# Nanobody substitutions against an integrase SAM-like N-terminal domain

The target is an integrase SAM-like N-terminal domain-containing protein from Acidobacteriota.

Target sequence: MPGQKLVEYLMPFLLHLAASGLTKKTIQKRVDNVWVLRAEIIRKFQETPRLRKKSVTEIINALLENDGPLLYHSDSEEQQRSFESTCRKLRRHLTDSSARPESTH

Starting nanobody, numbered sequentially along the chain like the target: QVQLQESGGGLVEAGGSLRLSCLGSGLISSLLIVGWFRQAPGKEREFVASILPSSGSTNYADSVKGRFTISRDNAKNTVYLQMSSLKPEDTAVYYCAGLNRRADLVWGQGTQVTVSS

Folding the sequences together gives this model.
């Protein structure tokens, strides 16, 4: 099920945000944007079942190449900019994590 | 909705053990993730450990691997942090935090752990 695998994949970034020195409000806004990204990924799986053949890593990397997808039904350029900022931070975080040889679980 | 309360902190000698508890006012199983964080004086808050209530999957900071264990007891609606082989550098206020399904981040009030040498 892609939803649960997405949470496990995004968990290190969510924990990074929670441990940051940012305000609770700013942390919450960035966490909200990660959940928007998760919802967009799930929606793309429903629209294009062939994506199920790709790994979570491949899908997320493709979506983050352009600072995240255009938000469906977003009427606010501010919301889109906030979402894209979070996607850039997530991309940076994932690049740093993949450069390290292993995850311990 | 869910509120978190930590307990079990205290003063302990180096090499000793403590078990922290994080009790929820609502079902902890309704949270997507529960974790422990700590903040020492003059330092930034840092991640310690987390557990996914749905799968039981755990994650730990490198500084505590092999010494700390996070666990849950659904019957008691509690997440635990078992701390062993404690060092003075583990001294901090320990916070329980959870993320609910509406993407709200919930924090506890904190419990002090002091490890003397």

Every structure and outcome described here comes from computational prediction and evaluation of the interface, not from measurement.

## 1. Leu105Trp

Leu105Trp, in CDR3, is predicted to improve binding greatly. The starting nanobody cannot be placed on the target with any confidence, whereas the mutant adopts a defined pose, with Trp105 lying against Leu14, Leu15 and Ala18 of a target helix. The broad indole probably covers this nonpolar patch as leucine cannot, giving the complex an anchor. This mutant becomes the parent.

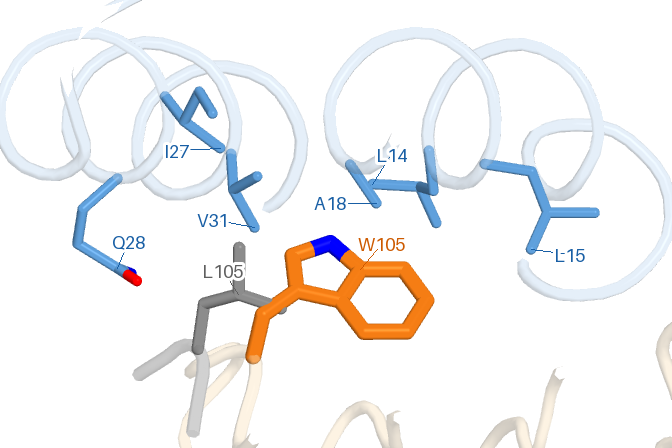
Leu105Trp near target Leu14, Leu15, Ala18, Ile27, Gln28 and Val31, with the old side chain gray, the new one orange and target residues blue. Each close-up shows one of several predicted models, with close polar atoms joined by dashes; a bond that most other predictions lack is treated as absent in the text.

## 2. Ser50Asp

In CDR2, Ser50Asp is computed to be highly unfavorable. The parent's Ser50 rests against target Leu15, and with aspartate there the complex has no reliable pose. A carboxylate pressed against leucine would give up water without gaining a polar partner, which is the likely cost. Ser50 stays.

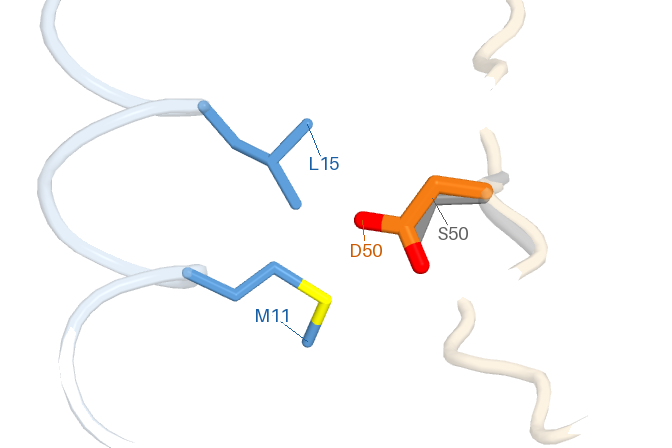
Ser50Asp laid onto the parent's pose, with target Met11 and Leu15.

## 3. Trp105Val

Trp105Val is predicted to impair binding severely. In place of an indole spanning target Leu14, Leu15 and Ala18, the nanobody has a short, branched side chain, and its placement becomes uncertain again. Valine is nonpolar like the original leucine, so hydrophobicity alone seems insufficient without reach and surface area. The parent keeps Trp105.

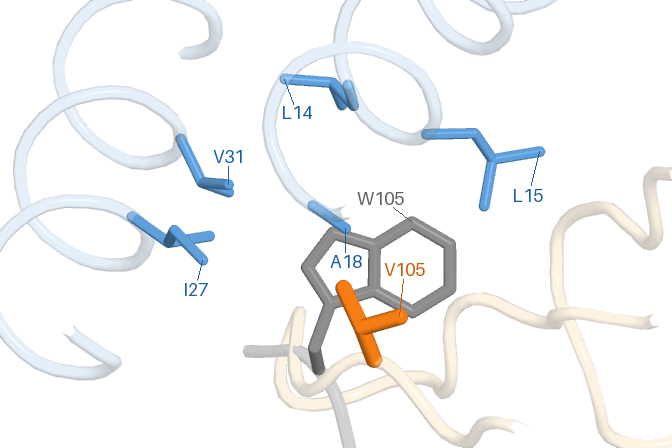
Trp105Val with target Leu14, Leu15, Ala18, Ile27 and Val31.

## 4. Trp105Phe

The aromatic substitution Trp105Phe is computed to be strongly unfavorable. Phenylalanine keeps the contact with target Ala18, but leaves Leu14 and Leu15 for Ile27 and Val31. The nanobody's Ile33 also shifts, from target Leu14 to Leu15. A single ring apparently settles differently and cannot reproduce the fit of the larger indole, so tryptophan is retained.

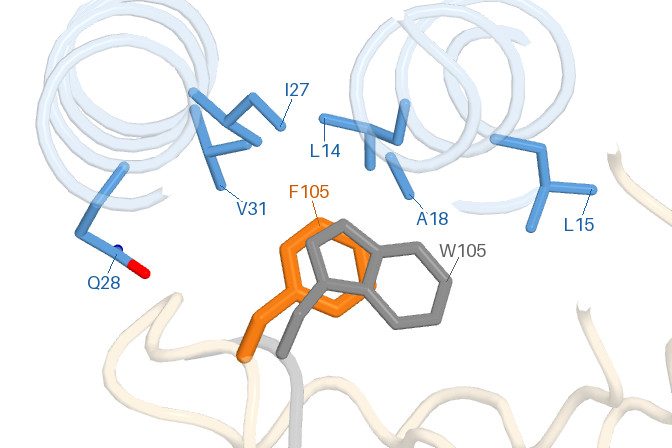
Trp105Phe among target Leu14, Leu15, Ala18, Ile27, Gln28 and Val31.

## 5. Ala103Ile

Ala103Ile, also in CDR3, is predicted to impair binding sharply. In the parent, Ala103 hydrogen-bonds through its backbone to target Gln28 and sits against target Trp35, while the mutant has no well-defined pose. With the main chain so close to the target, there is probably room for a methyl group but not for a bulky, β-branched side chain. Alanine remains.

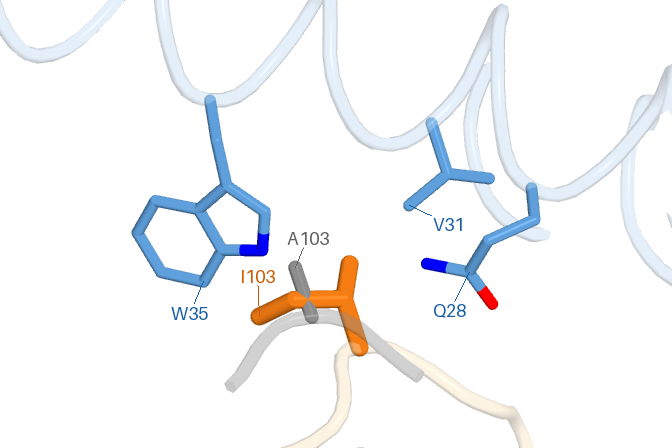
Ala103Ile with target Gln28, Val31 and Trp35.

## 6. Asp104Gln

The CDR3 substitution Asp104Gln is predicted to improve binding. Asp104 hydrogen-bonds to target Gln28, but it also holds a negative charge close to target Asp32. Glutamine removes that pairing of like charges and lies against Gln28 without the hydrogen bond. Next door, the nanobody's Trp105 gains a hydrogen bond to the backbone of target Leu14.

Relief of repulsion and a better-seated tryptophan could both contribute, and together they seem to outweigh the lost bond. This mutant, with Gln104 and Trp105, is the new parent.

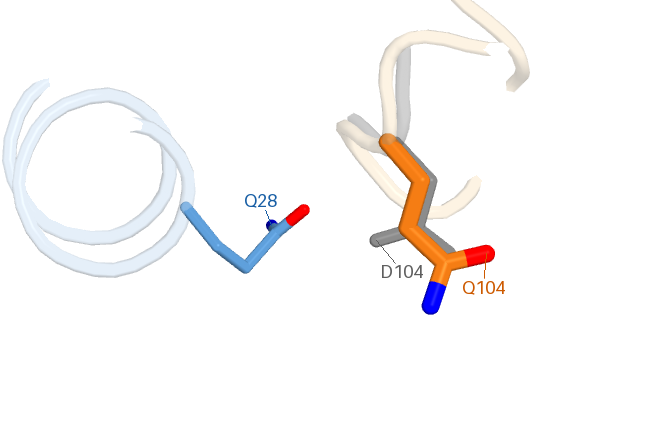
Asp104Gln beside target Gln28.

## 7. Leu52Ile

Leu52Ile, in CDR2, is computed to be about neutral. Either isomer rests against target Glu8 and Met11. This part of the surface appears to accept a medium-sized aliphatic group without much regard for where it branches. The parent keeps Leu52.

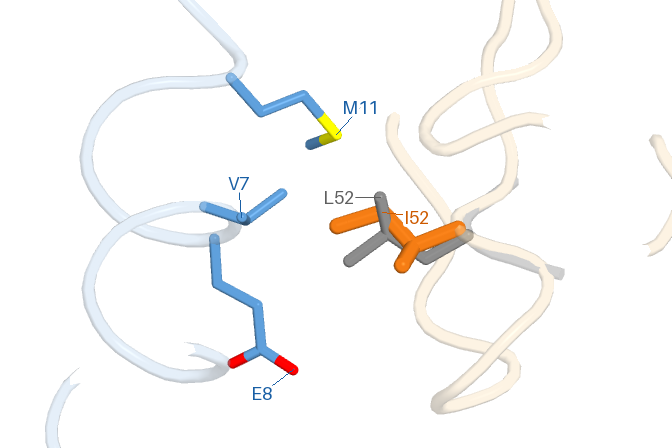
Leu52Ile with target Val7, Glu8 and Met11.

## 8. Ser54Lys

Predicted binding is essentially unchanged by Ser54Lys in CDR2. Serine makes a hydrogen bond to target Gln4, and lysine replaces it with a packing contact to the same residue. The two may be of similar value, or neither may count for much near the edge of the site, where water can compete. The substitution is not carried forward.

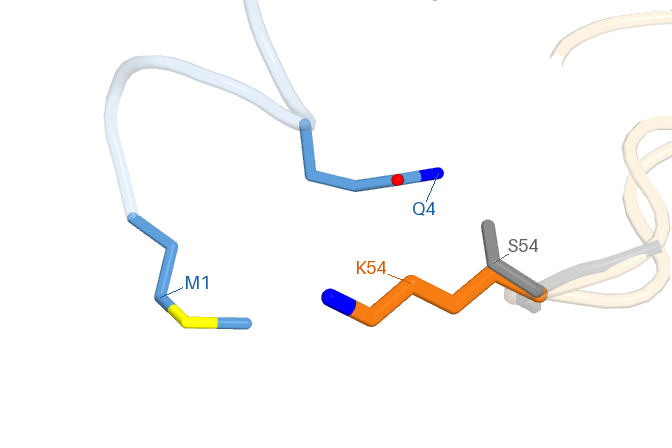
Ser54Lys near target Met1 and Gln4.

## 9. Leu32Trp

In CDR1, Leu32Trp is computed to be favorable. Leucine reaches only target Trp35. Tryptophan keeps that contact and extends to Gln4, Val7 and Arg38, while the nanobody's neighboring Ile33 picks up target Val7 as well.

An indole suits such a mixed surface, since its flat face can lie against aliphatic groups, other rings and the long side chains of glutamine and arginine. The gain probably comes from bridging two helical stretches of the target. Trp32 joins Gln104 and Trp105 in the new parent.

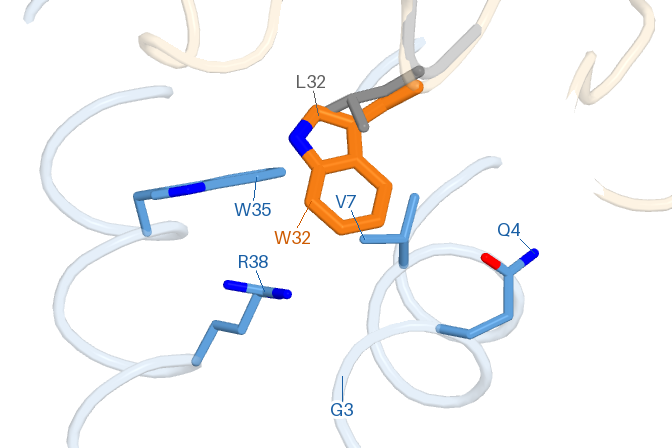
Leu32Trp among target Gly3, Gln4, Val7, Trp35 and Arg38.

## 10. Leu99Ile

Leu99Ile, in CDR3, is predicted to impair binding greatly. Leu99 touches both Leu14 and Trp35 of the target, whereas isoleucine holds only Leu14. The disturbance spreads through the nanobody: Ile33 trades target Val7 and Leu14 for Leu15, and Trp105 loses its hydrogen bond to the Leu14 backbone.

The same swap makes little difference at position 52. Here, moving the branch closer to the main chain seems to upset a tightly fitted core, and Leu99 is kept.

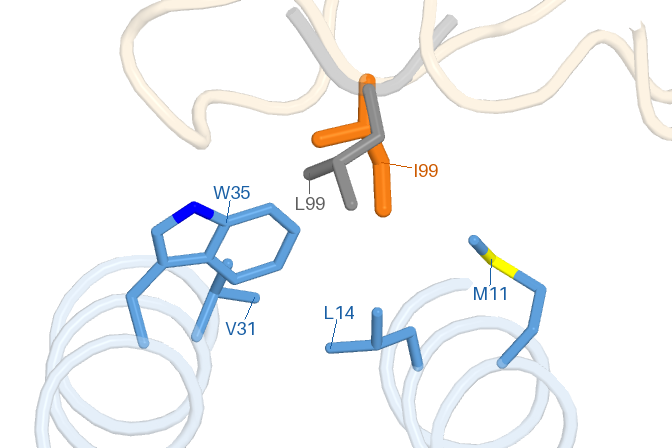
Leu99Ile with target Met11, Leu14, Val31 and Trp35.

## 11. Trp32Thr

Trp32Thr is computed to be unfavorable. Threonine still meets target Val7 and Trp35 but falls short of Gln4 and Arg38. Elsewhere on the nanobody, Ile33 loses target Val7, and Ser54 no longer hydrogen-bonds to target Gln4. As with the earlier leucine, a smaller side chain covers less of the patch, which supports size as the source of tryptophan's advantage. Trp32 stays in the parent.

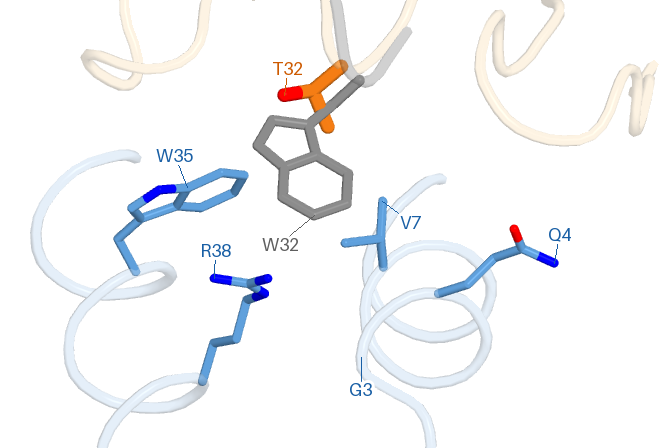
Trp32Thr with target Gly3, Gln4, Val7, Trp35 and Arg38.

## 12. Trp105Asn

Trp105Asn is predicted to impair binding drastically. The parent's indole both covers target Leu14, Leu15 and Ala18 and hydrogen-bonds to the Leu14 backbone, but the mutant yields no trustworthy pose. Asparagine can donate a hydrogen bond too, yet it is presumably too short and too polar to fill this nonpolar site. The parent is unchanged.

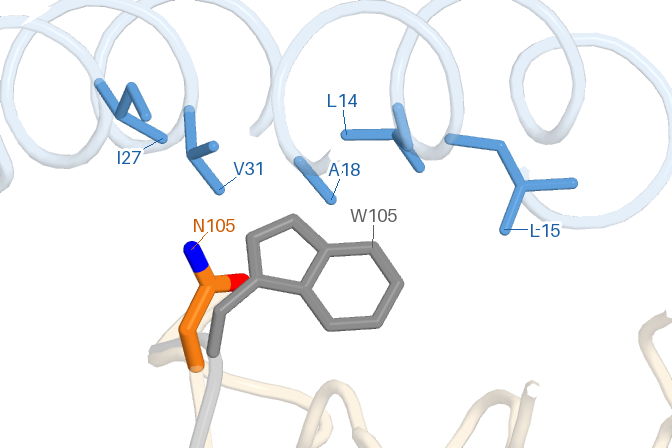
Trp105Asn superposed on the parent's pose, with target Leu14, Leu15, Ala18, Ile27 and Val31.

## 13. Arg101His

Arg101His, in CDR3, has no appreciable effect on predicted binding. Arginine only grazes target Trp35, and histidine makes no persistent contact with the target. Neither the long side chain nor its positive charge seems to contribute much, although the nearby nanobody residues Leu99 and Ala103 are both sensitive to substitution. Arg101 remains.

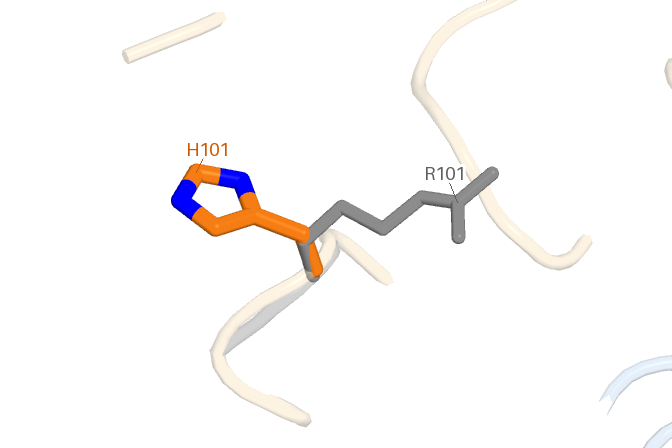
Arg101His, with no target residue close enough to be drawn.

## 14. Ser57Gly

The CDR2 substitution Ser57Gly is computed to be neither favorable nor unfavorable. Serine has only a glancing contact with target Glu8, and glycine has no consistent one. Removing the side chain apparently costs little, and any added backbone freedom brings no evident benefit. The parent keeps its serine.

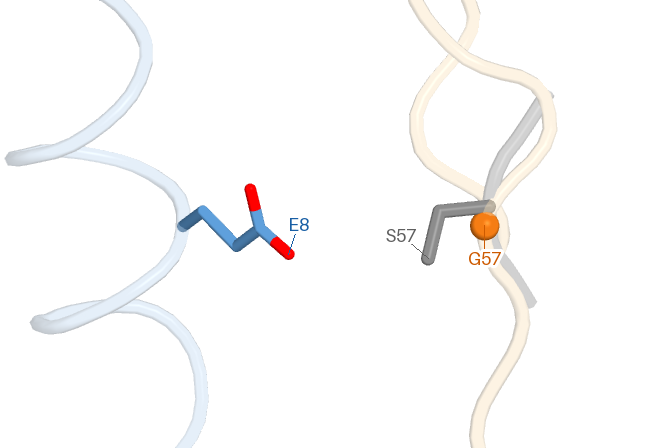
Ser57Gly near target Glu8.

## 15. Arg101Trp

With Arg101Trp, predicted binding stays about where it was. The marginal contact between arginine and target Trp35 disappears, and the new indole finds no lasting partner. Together with the histidine mutant, this suggests that position 101 points away from the useful surface: a large ring seems to help only where there is target to cover. The substitution is dropped.

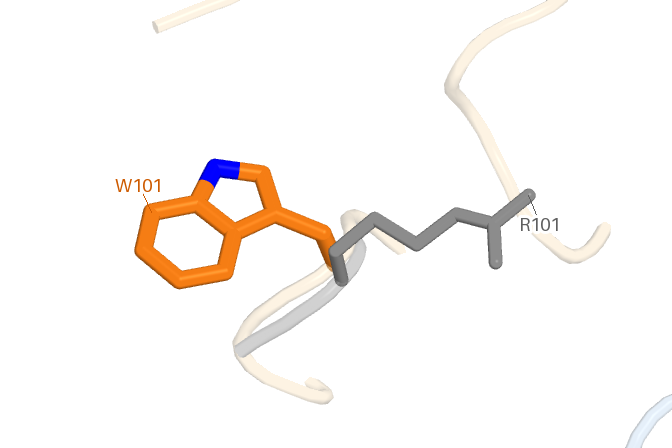
Arg101Trp, where no target residue lies near enough to appear.

## 16. Ser50Asp

Ser50Asp, now made in a parent that carries Trp32 and Gln104, is again computed to be very unfavorable. Ser50 still sits against target Leu15, and aspartate once more leaves the complex without a dependable pose. The gains elsewhere do not rescue it, consistent with a local penalty for forcing a larger, charged group against a nonpolar side chain. Serine is retained.

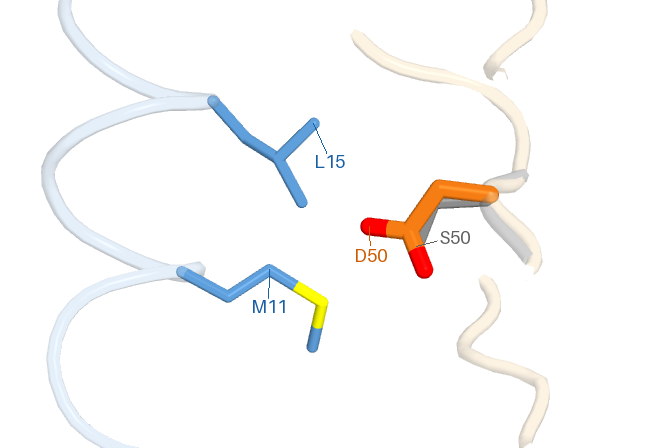
Ser50Asp overlaid on the parent's pose, next to target Met11 and Leu15.

## 17. Asn59Gln

Asn59Gln, in CDR2, is computed to be roughly neutral. Asparagine just brushes target Met11, while the longer glutamine lies against Met11 and Pro12, and the nanobody's Ser57 gains a hydrogen bond to target Glu8. The contacts do not explain why these additions bring no net gain. The parent keeps Asn59.

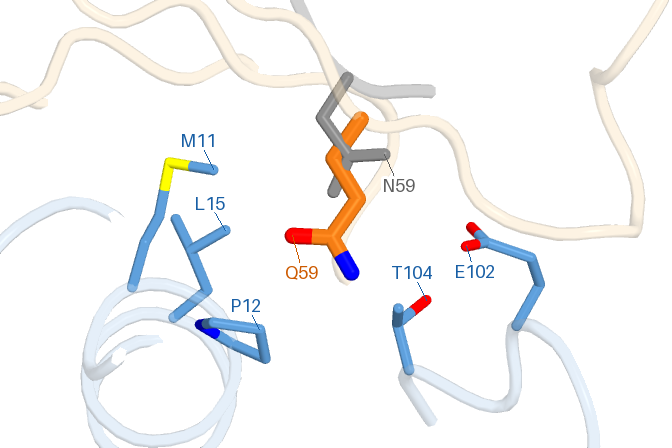
Asn59Gln with target Met11, Pro12, Leu15, Glu102 and Thr104.

## 18. Ser57Thr

Ser57Thr is predicted to leave binding much the same. Threonine keeps a hydroxyl and adds a methyl group, but it does not sustain even serine's faint contact with target Glu8. Since glycine, serine and threonine all perform alike, position 57 appears to carry little of the interface. Ser57 stays.

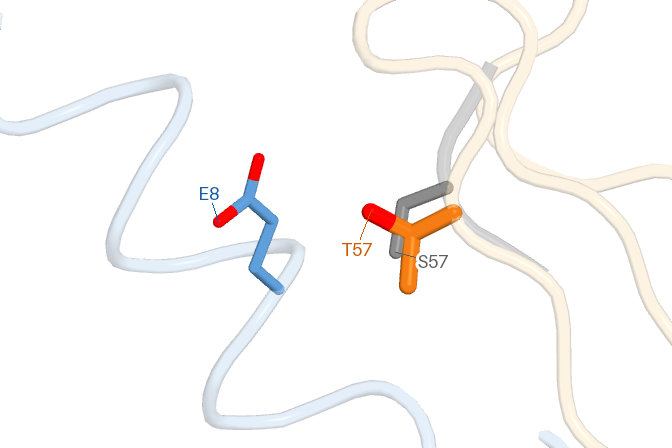
Ser57Thr beside target Glu8.

## 19. Trp105Tyr

Trp105Tyr is computed to be strongly unfavorable. Tyrosine preserves the hydrogen bond to the backbone of target Leu14 and the contact with Ala18. Like phenylalanine, however, it gives up the packing against Leu14 and Leu15 and meets Ile27 instead.

An aromatic ring and the hydrogen bond are therefore not enough, even together. Of the residues tried here, only tryptophan is seen to cover both target leucines, and that coverage is the likeliest source of its advantage. The parent keeps Trp105.

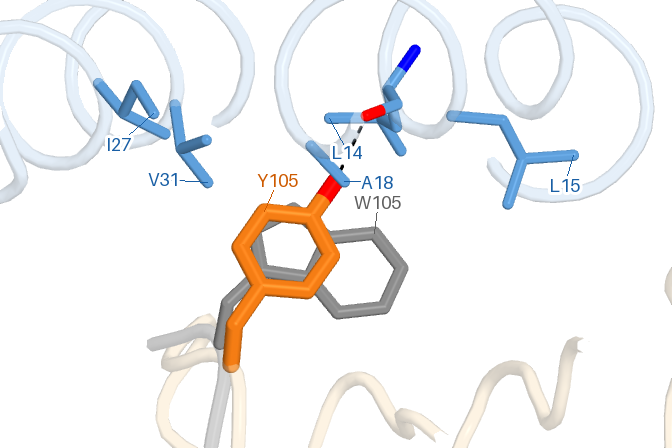
Trp105Tyr with target Leu14, Leu15, Ala18, Ile27 and Val31.

## The resulting design

The best design carries Leu32Trp, Asp104Gln and Leu105Trp. It is predicted to bind far better than the starting nanobody, and its interface is modelled with confidence.

Its sequence is: QVQLQESGGGLVEAGGSLRLSCLGSGLISSLWIVGWFRQAPGKEREFVASILPSSGSTNYADSVKGRFTISRDNAKNTVYLQMSSLKPEDTAVYYCAGLNRRAQWVWGQGTQVTVSS

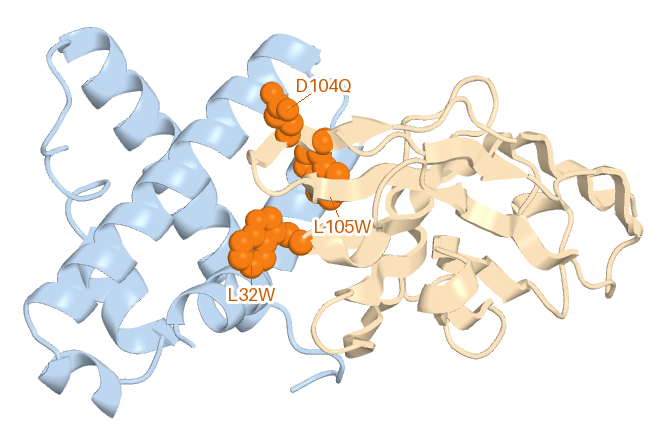
The whole final complex, with the target pale blue, the nanobody pale orange and the side chains that differ from the start as orange spheres.

## What this target wants from a binder

The predictions favor close, largely nonpolar packing across the target's helices, anchored by two tryptophans. The nanobody's Trp105 is the more critical. It covers target Leu14, Leu15 and Ala18, and no aliphatic, polar or single-ring alternative tried comes close. Trp32 spans target Gln4, Val7, Trp35 and Arg38, where leucine and threonine both do less well.

Between these anchors, shape matters. The predictions favor leucine at nanobody position 99, bridging target Leu14 and Trp35, and a small alanine at 103, whose backbone hydrogen-bonds to target Gln28. They also favor a small, uncharged serine at 50 against target Leu15, and neutral glutamine over aspartate at 104 near target Asp32.

The nanobody's Ile33 adds contacts with target Val7, Met11 and Leu14. In the framework, Phe37, Phe47 and Trp107 together cover target Leu15, Ala18 and Ala19, and Arg45 hydrogen-bonds to the Ala18 backbone. None of these nanobody positions is varied, so their preferences are untested. Positions 52, 54, 57, 59 and 101 tolerate the substitutions tried but gain nothing from them.

The changes to avoid, according to the predictions, are shrinking either tryptophan, putting β-branched isoleucine at 99 or 103, and placing a carboxylate against target Leu15 or close to target Asp32.